# A nanobody interface with an archaeal DUF433 protein

The target is a DUF433 domain-containing protein from Archaea.

Target sequence: MVELNEGLFIVKTKGIVGGVARIKGSRVRVSDIAVDYDYHGLSPEEIAEQYPTISASDVHAALSYYRENPGKIREEIKERENAFKER

Starting nanobody, numbered sequentially along the chain: ELQLVESGGGLVQAGGSLTVSCAASGDDLGDYDMGWSRQAPGKERELVAEITIFGRTYYADTVKGRFTISRDNAKNTLYLQMNSLKPEDTAMYYCAALTTVDGKFTAHWGQGTQVTVSG

Here is the predicted structure of the unmutated complex.
């Protein structure tokens, strides 16, 4: 078993990006990574190139969190999109 | 308090181009996920384009390759460049800034600018 879990690299902080799951030390959300990976088909290296303040290792940590929490992250993605459709 | 004012709408011939703008005041738009949504009469509002706080852009399939979202943080202004316009693009276009509090997402809206494509 991995001694280090994605909780060490992924955090939720009230008042930071609305308290959603994010890469520690960054405002990049797990949902940002999930969209780039699943919706746009980018590799972890390609994703890391989009975000100068994070590494490919950070991207892998976010994807691990996503795999462990797929319903929560997919619901977050859906709720963001729905917010842009509400008046 | 963030305020959003759209401009640049108008009448344009099919195949033409138009840029709509969204001037933000009261806060920095760079701190928000921003988007353009549109609503035609009798239809539901649809997300047309989004730009995240990191500059990642996403587009509806119906406009991909024709529309470009961009933002100028120094001018606190969001843009939508619309090329190869079709009558189906006729709608009220709304600028939106996404607010997230305690994991709940809501959009702050401008008043909209009308784009009418003839032909």
């Amino acid at each position: 078993m991995v001694e280090l879990n994605e909780g060490l690299f992924i955090v939720k902080t009230k008042g930071i990006v609305g308290g959603v799951a994010r890469i520690k030390g960054s405002r990049v959300r797990v949902s940002d990574i999930a969209v780039d990976y699943d919706y746009h088909g980018l590799s972890p290296e390609e994703i890391a190139e989009q975000y100068p303040t994070i590494s490919a290792s950070d991207v892998h940590a976010a994807l691990s969190y996503y795999r462990e929490n797929p319903g929560k992250i997919r619901e977050e993605i859906k709720e963001r999109e729905n917010a842009f459709k509400e008046r | 308090e963030l305020q959003l004012v759209e401009s640049g709408g108008g009448l344009v011939q099919a195949g033409g181009s138009l840029t709509v703008s969204c001037a933000a005041s009261g806060d920095d738009l760079g701190d928000y996920d921003m988007g353009w949504s549109r609503q035609a009469p009798g239809k539901e509002r649809e997300l047309v384009a989004e730009i995240t706080i990191f500059g990642r852009t996403y587009y509806a399939d119906t406009v991909k390759g024709r529309f470009t979202i961009s933002r100028d943080n120094a001018k606190n202004t969001l843009y939508l460049q619309m090329n190869s316009l079709k009558p189906e693009d006729t709608a009220m276009y709304y600028c939106a800034a996404l607010t997230t509090v305690d994991g709940k997402f809501t959009a702050h809206w401008g008043q909209g600018t009308q784009v009418t494509v003839s032909g």

Every structure and binding effect described here is computed rather than measured.

## The CDR2 and CDR3 contacts

The first step gives the binder tyrosine in place of Met34 and serine in place of Tyr58, and the modelled interface deteriorates. Position 34 only grazes target Phe84 either way. Tyr58, however, rests against target Val35 and His40 and hydrogen-bonds to Asp36, whereas serine scarcely reaches His40. That loss is the likelier cause, although the edits are not separated.

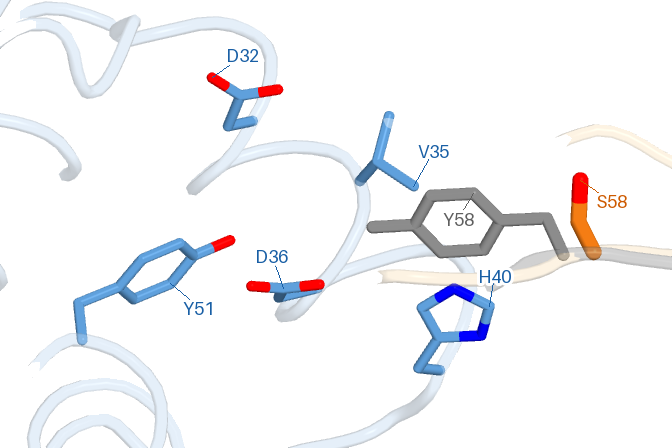
Serine (orange) in place of Tyr58 (gray), with target Val35, Asp36 and His40 (blue). Each close-up shows one of several predicted models, with close polar atoms joined by dashes; only those that persist from model to model count as bonds in the text.

Leucine in place of Ile53, with threonine in place of Gly103, is predicted to be beneficial. Leucine lightly touches target Arg29 as well as Arg27. Threonine keeps the backbone hydrogen bond to target Gly18 and adds contact with Val20. Either edit could be responsible, and both enter the parent sequence, on which subsequent edits are made.

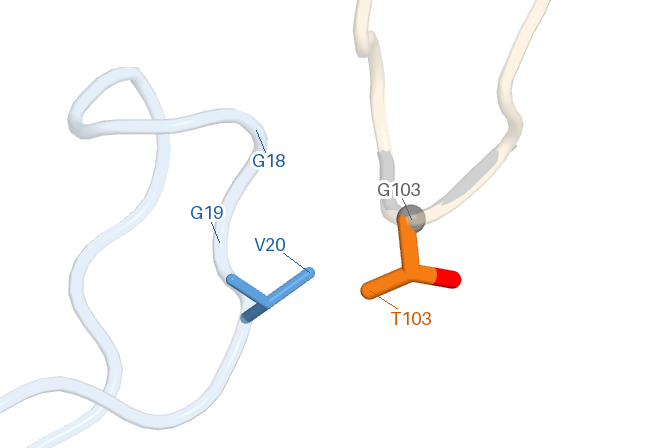
Threonine in place of Gly103, beside target Gly18 and Val20.

Leucine in place of Thr100 is predicted to be neutral. It extends contact from target Val17 and Gly18 to Val20, but binder Phe105 leaves target Glu76, perhaps offsetting the gain. The parent sequence stands.

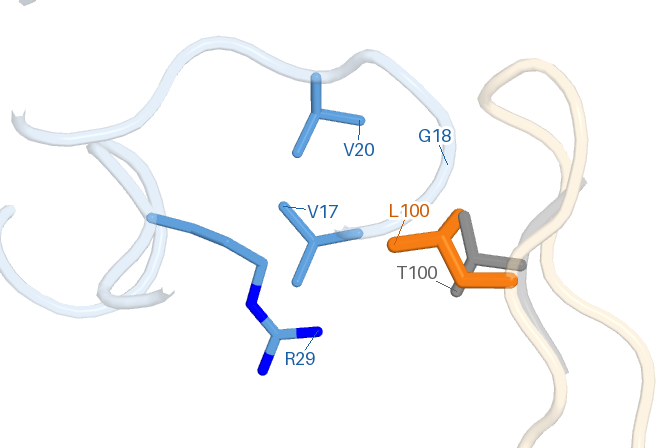
Leucine in place of Thr100, with target Val17, Gly18 and Val20.

## CDR1 and the surface around target Arg27

With serine in place of Gly30, predicted affinity is essentially unchanged. Neither residue steadily contacts the target, and binder Asp102 loses its backbone hydrogen bond to target Gly18 at no evident cost. Glycine stays.

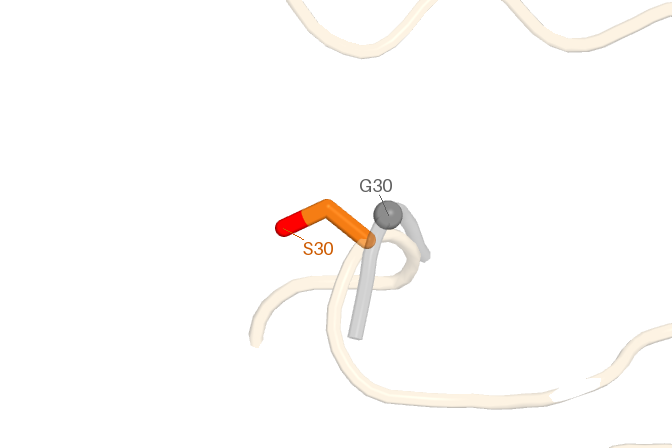
Serine in place of Gly30, with no target residue near enough to draw.

Valine in place of Phe54 makes the nanobody more likely to bind, by the model. It gives up target Asp32 but retains Arg27, Val28 and Tyr51. Binder Gly30 gains a backbone hydrogen bond and Asp31 a salt bridge to target Arg27, while binder Leu53 reaches target Val17. Although some contacts lapse elsewhere, the smaller side chain may let its neighbours settle closer. Val54 is carried forward.

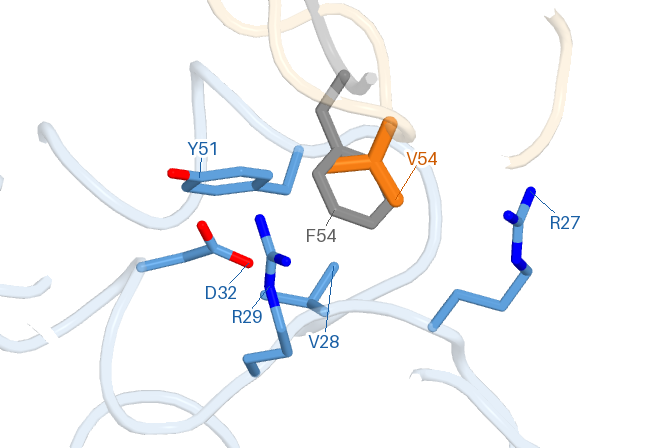
Valine in place of Phe54, among target Arg27, Val28, Asp32 and Tyr51.

## The target's Arg80 helix and Gly18 loop

Glutamine in place of Glu50, with asparagine in place of Val101, is predicted to be harmless. Position 50 still lies against target Phe84, and position 101 still skims Gly18. The backbone bond to Gly18 passes from binder Thr103 to Asp102, which also pairs with target Lys72. CDR3 appears merely to trade contacts, and neither edit is kept.

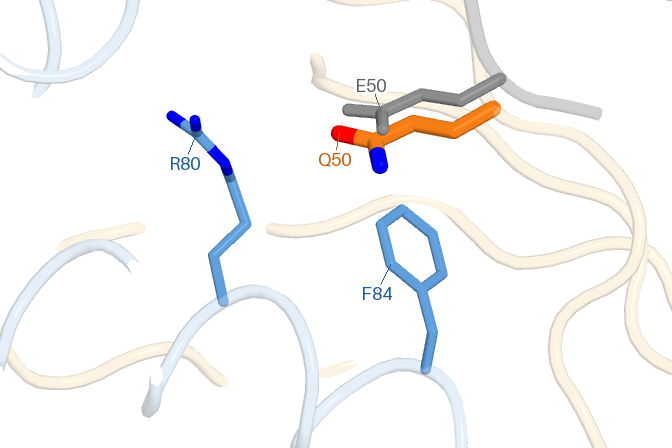
Glutamine in place of Glu50, near target Arg80 and Phe84.

Aspartate in place of Glu50 leaves predicted affinity about level and is not adopted. The shorter acid keeps target Phe84 and forms a salt bridge with Arg80, but binder Leu53 and Ala107 lose target Arg29 and Ala83, respectively.

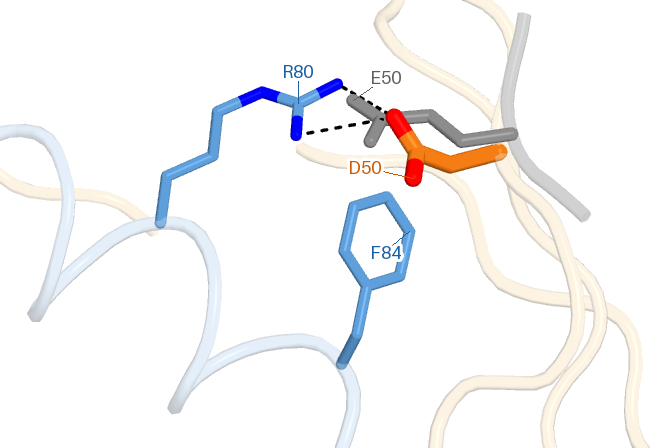
Aspartate in place of Glu50, near target Arg80 and Phe84.

Asparagine in place of Asp33 is predicted to be deleterious. Aspartate forms salt bridges with target Arg29 and Arg80, whereas the amide only brushes Arg29 and Phe84. Binder Leu98 also loses target Arg80 and Ala83. Since aspartate and asparagine are similar in size, the missing charge is the probable cause, and Asp33 stays.

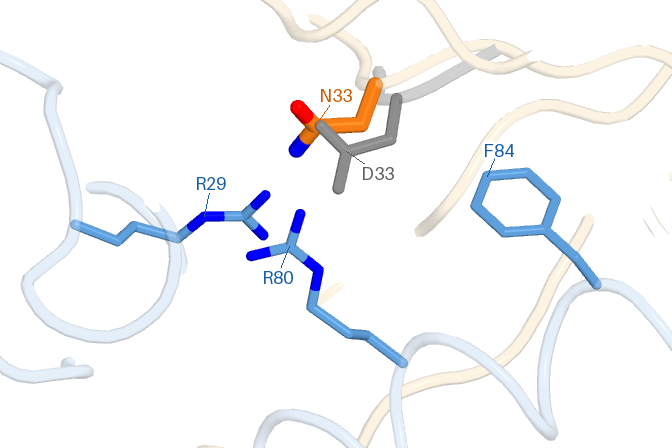
Asparagine in place of Asp33, with target Arg29, Arg80 and Phe84.

The next step, asparagine in place of Val101 and tyrosine in place of Ala107, is predicted to be neutral. Position 101 remains peripheral, while tyrosine keeps target Ala83 and hydrogen-bonds to Glu79. Losses elsewhere, including binder Leu98's contact with target Phe84, may cancel this gain. Neither edit is retained.

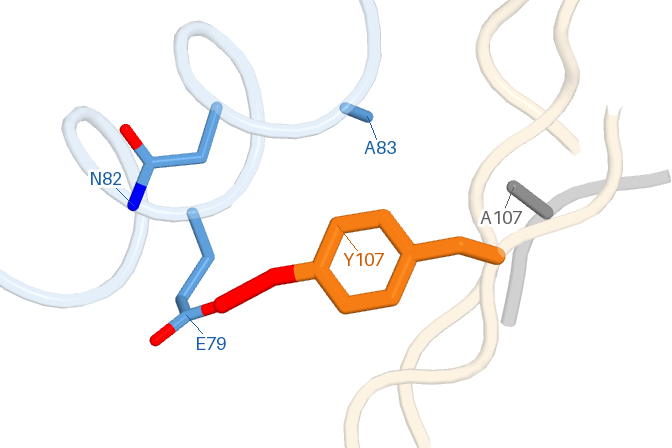
Tyrosine in place of Ala107, beside target Glu79 and Ala83.

With aspartate in place of Glu50 and valine in place of Ala107, the modelled interface holds steady, and the parent sequence stands. The positions keep their respective target partners, Phe84 and Ala83. This time Asp50 forms no salt bridge with target Arg80, suggesting that the pairing is marginal.

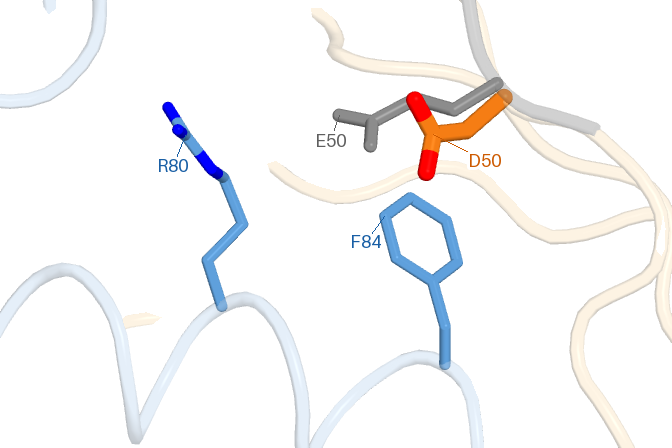
Aspartate in place of Glu50, with target Arg80 and Phe84.

Threonine in place of Val101 is predicted to be harmless but is not kept. Like valine and asparagine, it hardly reaches target Gly18, which probably explains the tolerance.

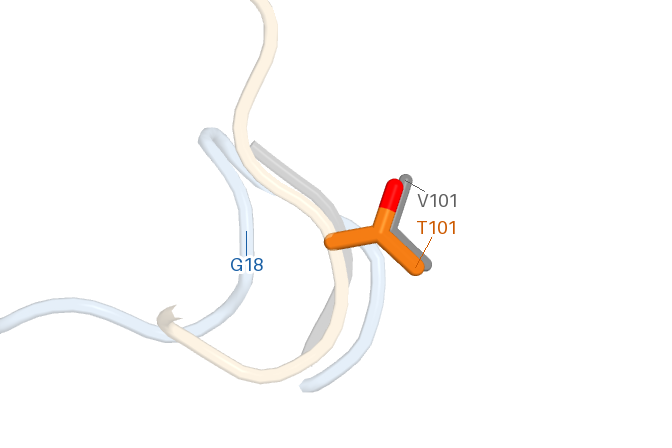
Threonine in place of Val101, near target Gly18.

Glutamate in place of Asp33, combined with methionine in place of Glu50, decreases predicted affinity. Glu33 preserves the salt bridges to target Arg29 and Arg80, and both new residues contact Phe84. However, binder Gly30 and Asp31 release target Arg27. The longer acid may displace CDR1, though methionine could also contribute. Both edits are dropped.

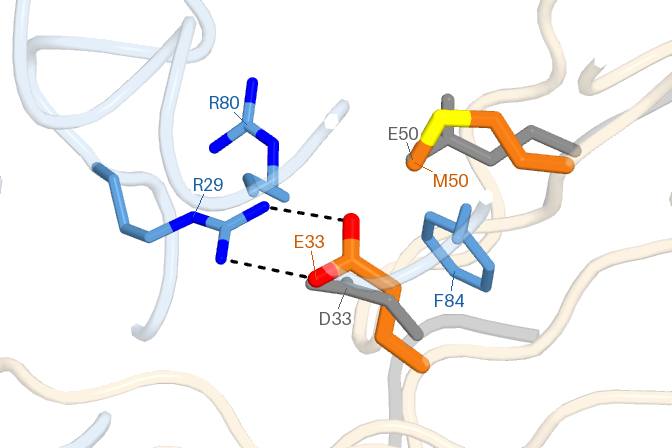
Glutamate in place of Asp33 and methionine in place of Glu50, with target Arg29, Arg80 and Phe84.

With leucine in place of Thr100 and tyrosine in place of Phe105, the modelled interface improves. Leucine adds target Val17 and Val20 to the Gly18 contact. Tyrosine keeps target Arg80, exchanges Glu76 for Glu79 and hydrogen-bonds to Arg29. Leu100 alone is neutral in an earlier parent sequence, so the gain plausibly comes from the new hydroxyl or from the combination. Both edits are carried forward.

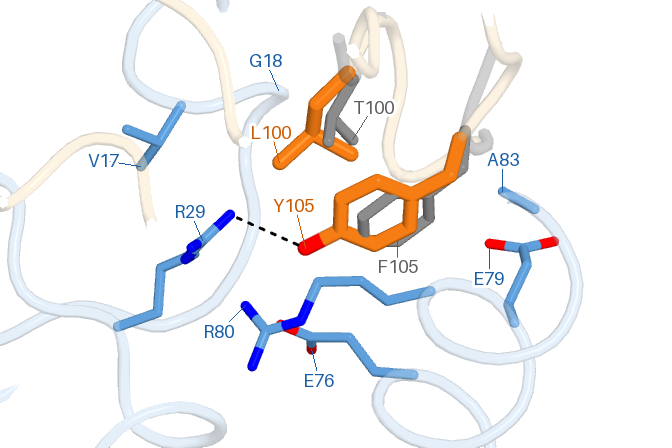
Leucine in place of Thr100 and tyrosine in place of Phe105, with target Val17, Arg29, Glu79 and Arg80.

## The CDR2 face and the CDR3 tip

Methionine in place of Tyr58, with tyrosine in place of Leu100, is predicted to be strongly deleterious. Methionine retains target Val35 but loses His40 and the hydrogen bond to Asp36. Tyr100 loses target Val17, and binder Thr103 detaches from target Gly18 and Val20. Separate patches suffer, so neither edit can take sole blame.

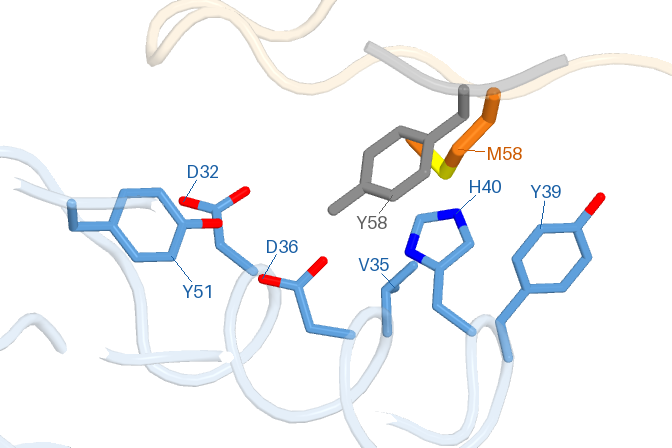
Methionine in place of Tyr58, near target Val35, Asp36 and His40.

Tryptophan in place of Leu53 and methionine in place of Thr103 leave the nanobody far less likely to bind, by the model. Tryptophan keeps target Val17 and Arg27 but loses Arg29, and methionine preserves threonine's contacts. These modest changes do not explain so large a decline.

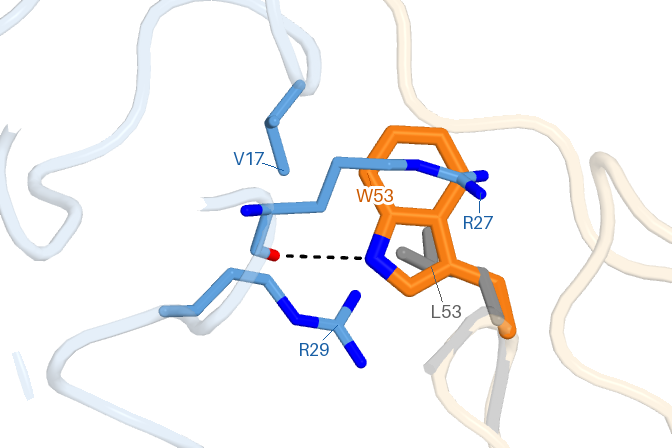
Tryptophan in place of Leu53, with target Val17, Arg27 and Arg29.

Serine in place of Gly30, with glycine in place of Thr103, is predicted to be neutral, and the parent sequence is unchanged. Ser30 gains a backbone hydrogen bond to target Arg27. Gly103 loses target Val20 but still bonds to Gly18, suggesting that threonine's side chain is dispensable here.

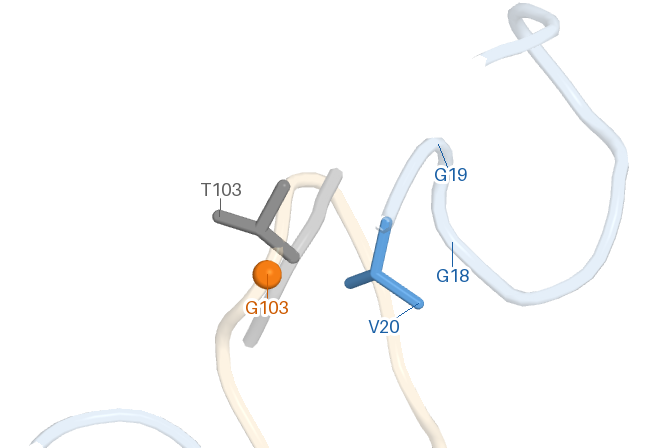
Glycine in place of Thr103, beside target Gly18 and Val20.

With tyrosine in place of Val54 and glutamine in place of Thr103, predicted affinity decreases. Both keep their partners, tyrosine adding a hydrogen bond to the backbone of target Arg27 and glutamine a contact with Gly19. Yet binder Leu53 no longer lies against target Val17, Arg27 or Arg29. A ring at position 54 may crowd its neighbour, consistent with the earlier preference for valine over phenylalanine, though glutamine's share is unknown.

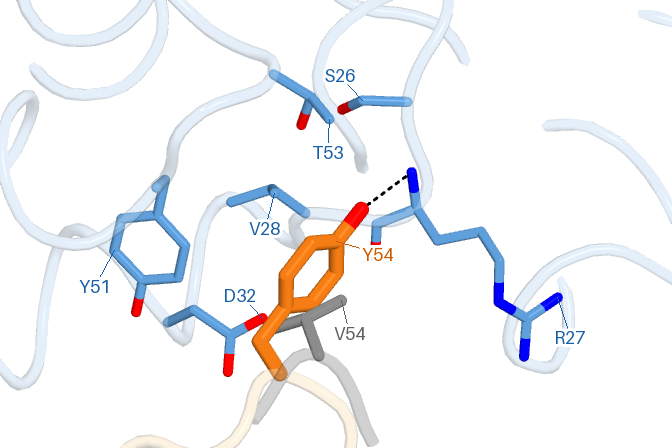
Tyrosine in place of Val54, among target Arg27, Val28 and Tyr51.

Glutamate in place of Thr52 is predicted to be very harmful. Threonine only skirts target Arg29 and Asp32, whereas glutamate brings its negative charge close to Asp32. Repulsion is the likely cause. Binder Arg56 gains a salt bridge to that aspartate, but binder Glu50 and Ser37 lose their bonds to target Arg80 and Phe84.

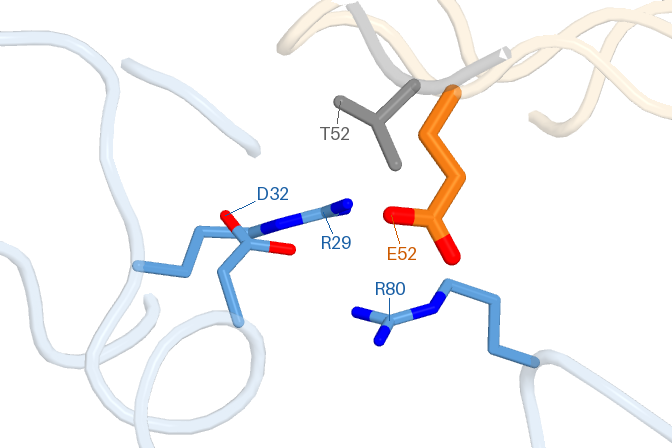
Glutamate in place of Thr52, near target Arg29, Asp32 and Arg80.

Given lysine in place of Arg56 and glutamate in place of Leu100, the modelled interface deteriorates. Lysine maintains the salt bridge to target Asp36 and the contacts with Gln50 and Tyr51. Glutamate loses target Val17 and Val20, and binder Thr103 lets go of the same loop. A charge beside these valines seems the likelier problem, although it is not tested alone.

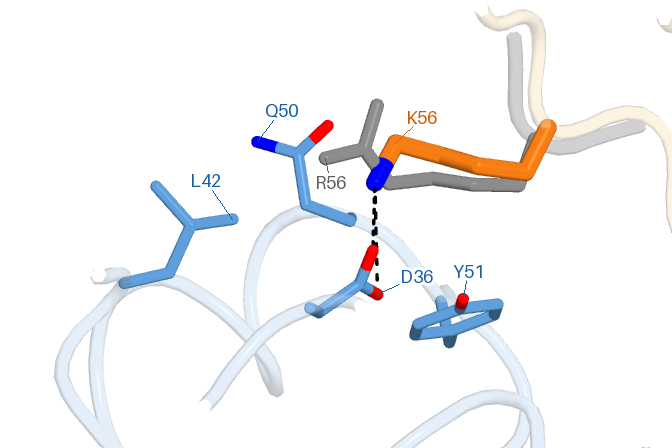
Lysine in place of Arg56, with target Asp36, Gln50 and Tyr51.

## The interface as a whole

The best design carries Leu53, Val54, Leu100, Thr103 and Tyr105. Its interface is modelled with confidence, and it is predicted to be far more likely to bind than the starting nanobody.

Final sequence: ELQLVESGGGLVQAGGSLTVSCAASGDDLGDYDMGWSRQAPGKERELVAEITLVGRTYYADTVKGRFTISRDNAKNTLYLQMNSLKPEDTAMYYCAALTLVDTKYTAHWGQGTQVTVSG

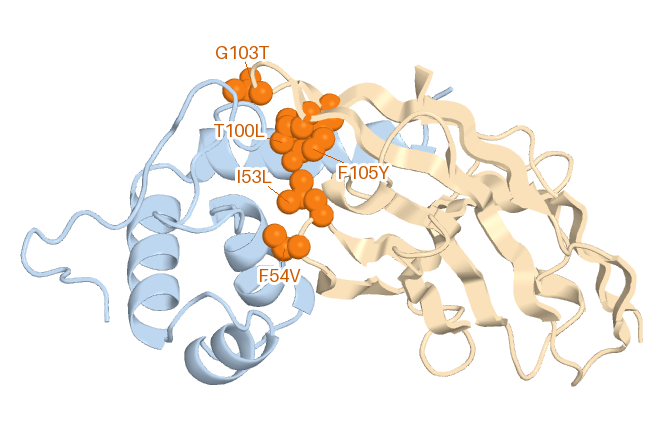
The final complex, with the target pale blue, the binder pale orange and side chains that differ from the start as orange spheres.

The predictions favor a binder that matches the target's separate charged patches. Binder Asp33, Glu50 and Tyr105 meet target Arg29 and Arg80, with aspartate preferred at 33 and more latitude at 50. Target Asp36 is served by a positive side chain at binder position 56 and a hydrogen-bonding tyrosine at 58.

They also favor aliphatic residues of modest size against the target's loops: Leu53 and Val54 around target Arg27, and Leu100 by target Val17 and Val20, alongside a CDR3 backbone bond to target Gly18. Binder Leu47, Ala96, Leu98 and Trp109 surround target Phe84, although no step varies them, while binder positions 30, 101 and 107 tolerate the edits tried.

The clearest things to avoid, by the model, are an acid at binder position 52 and loss of the charge at 33. Paired edits also argue, less directly, against replacing Tyr58, placing large rings at 53 or 54, and putting tyrosine or glutamate at 100.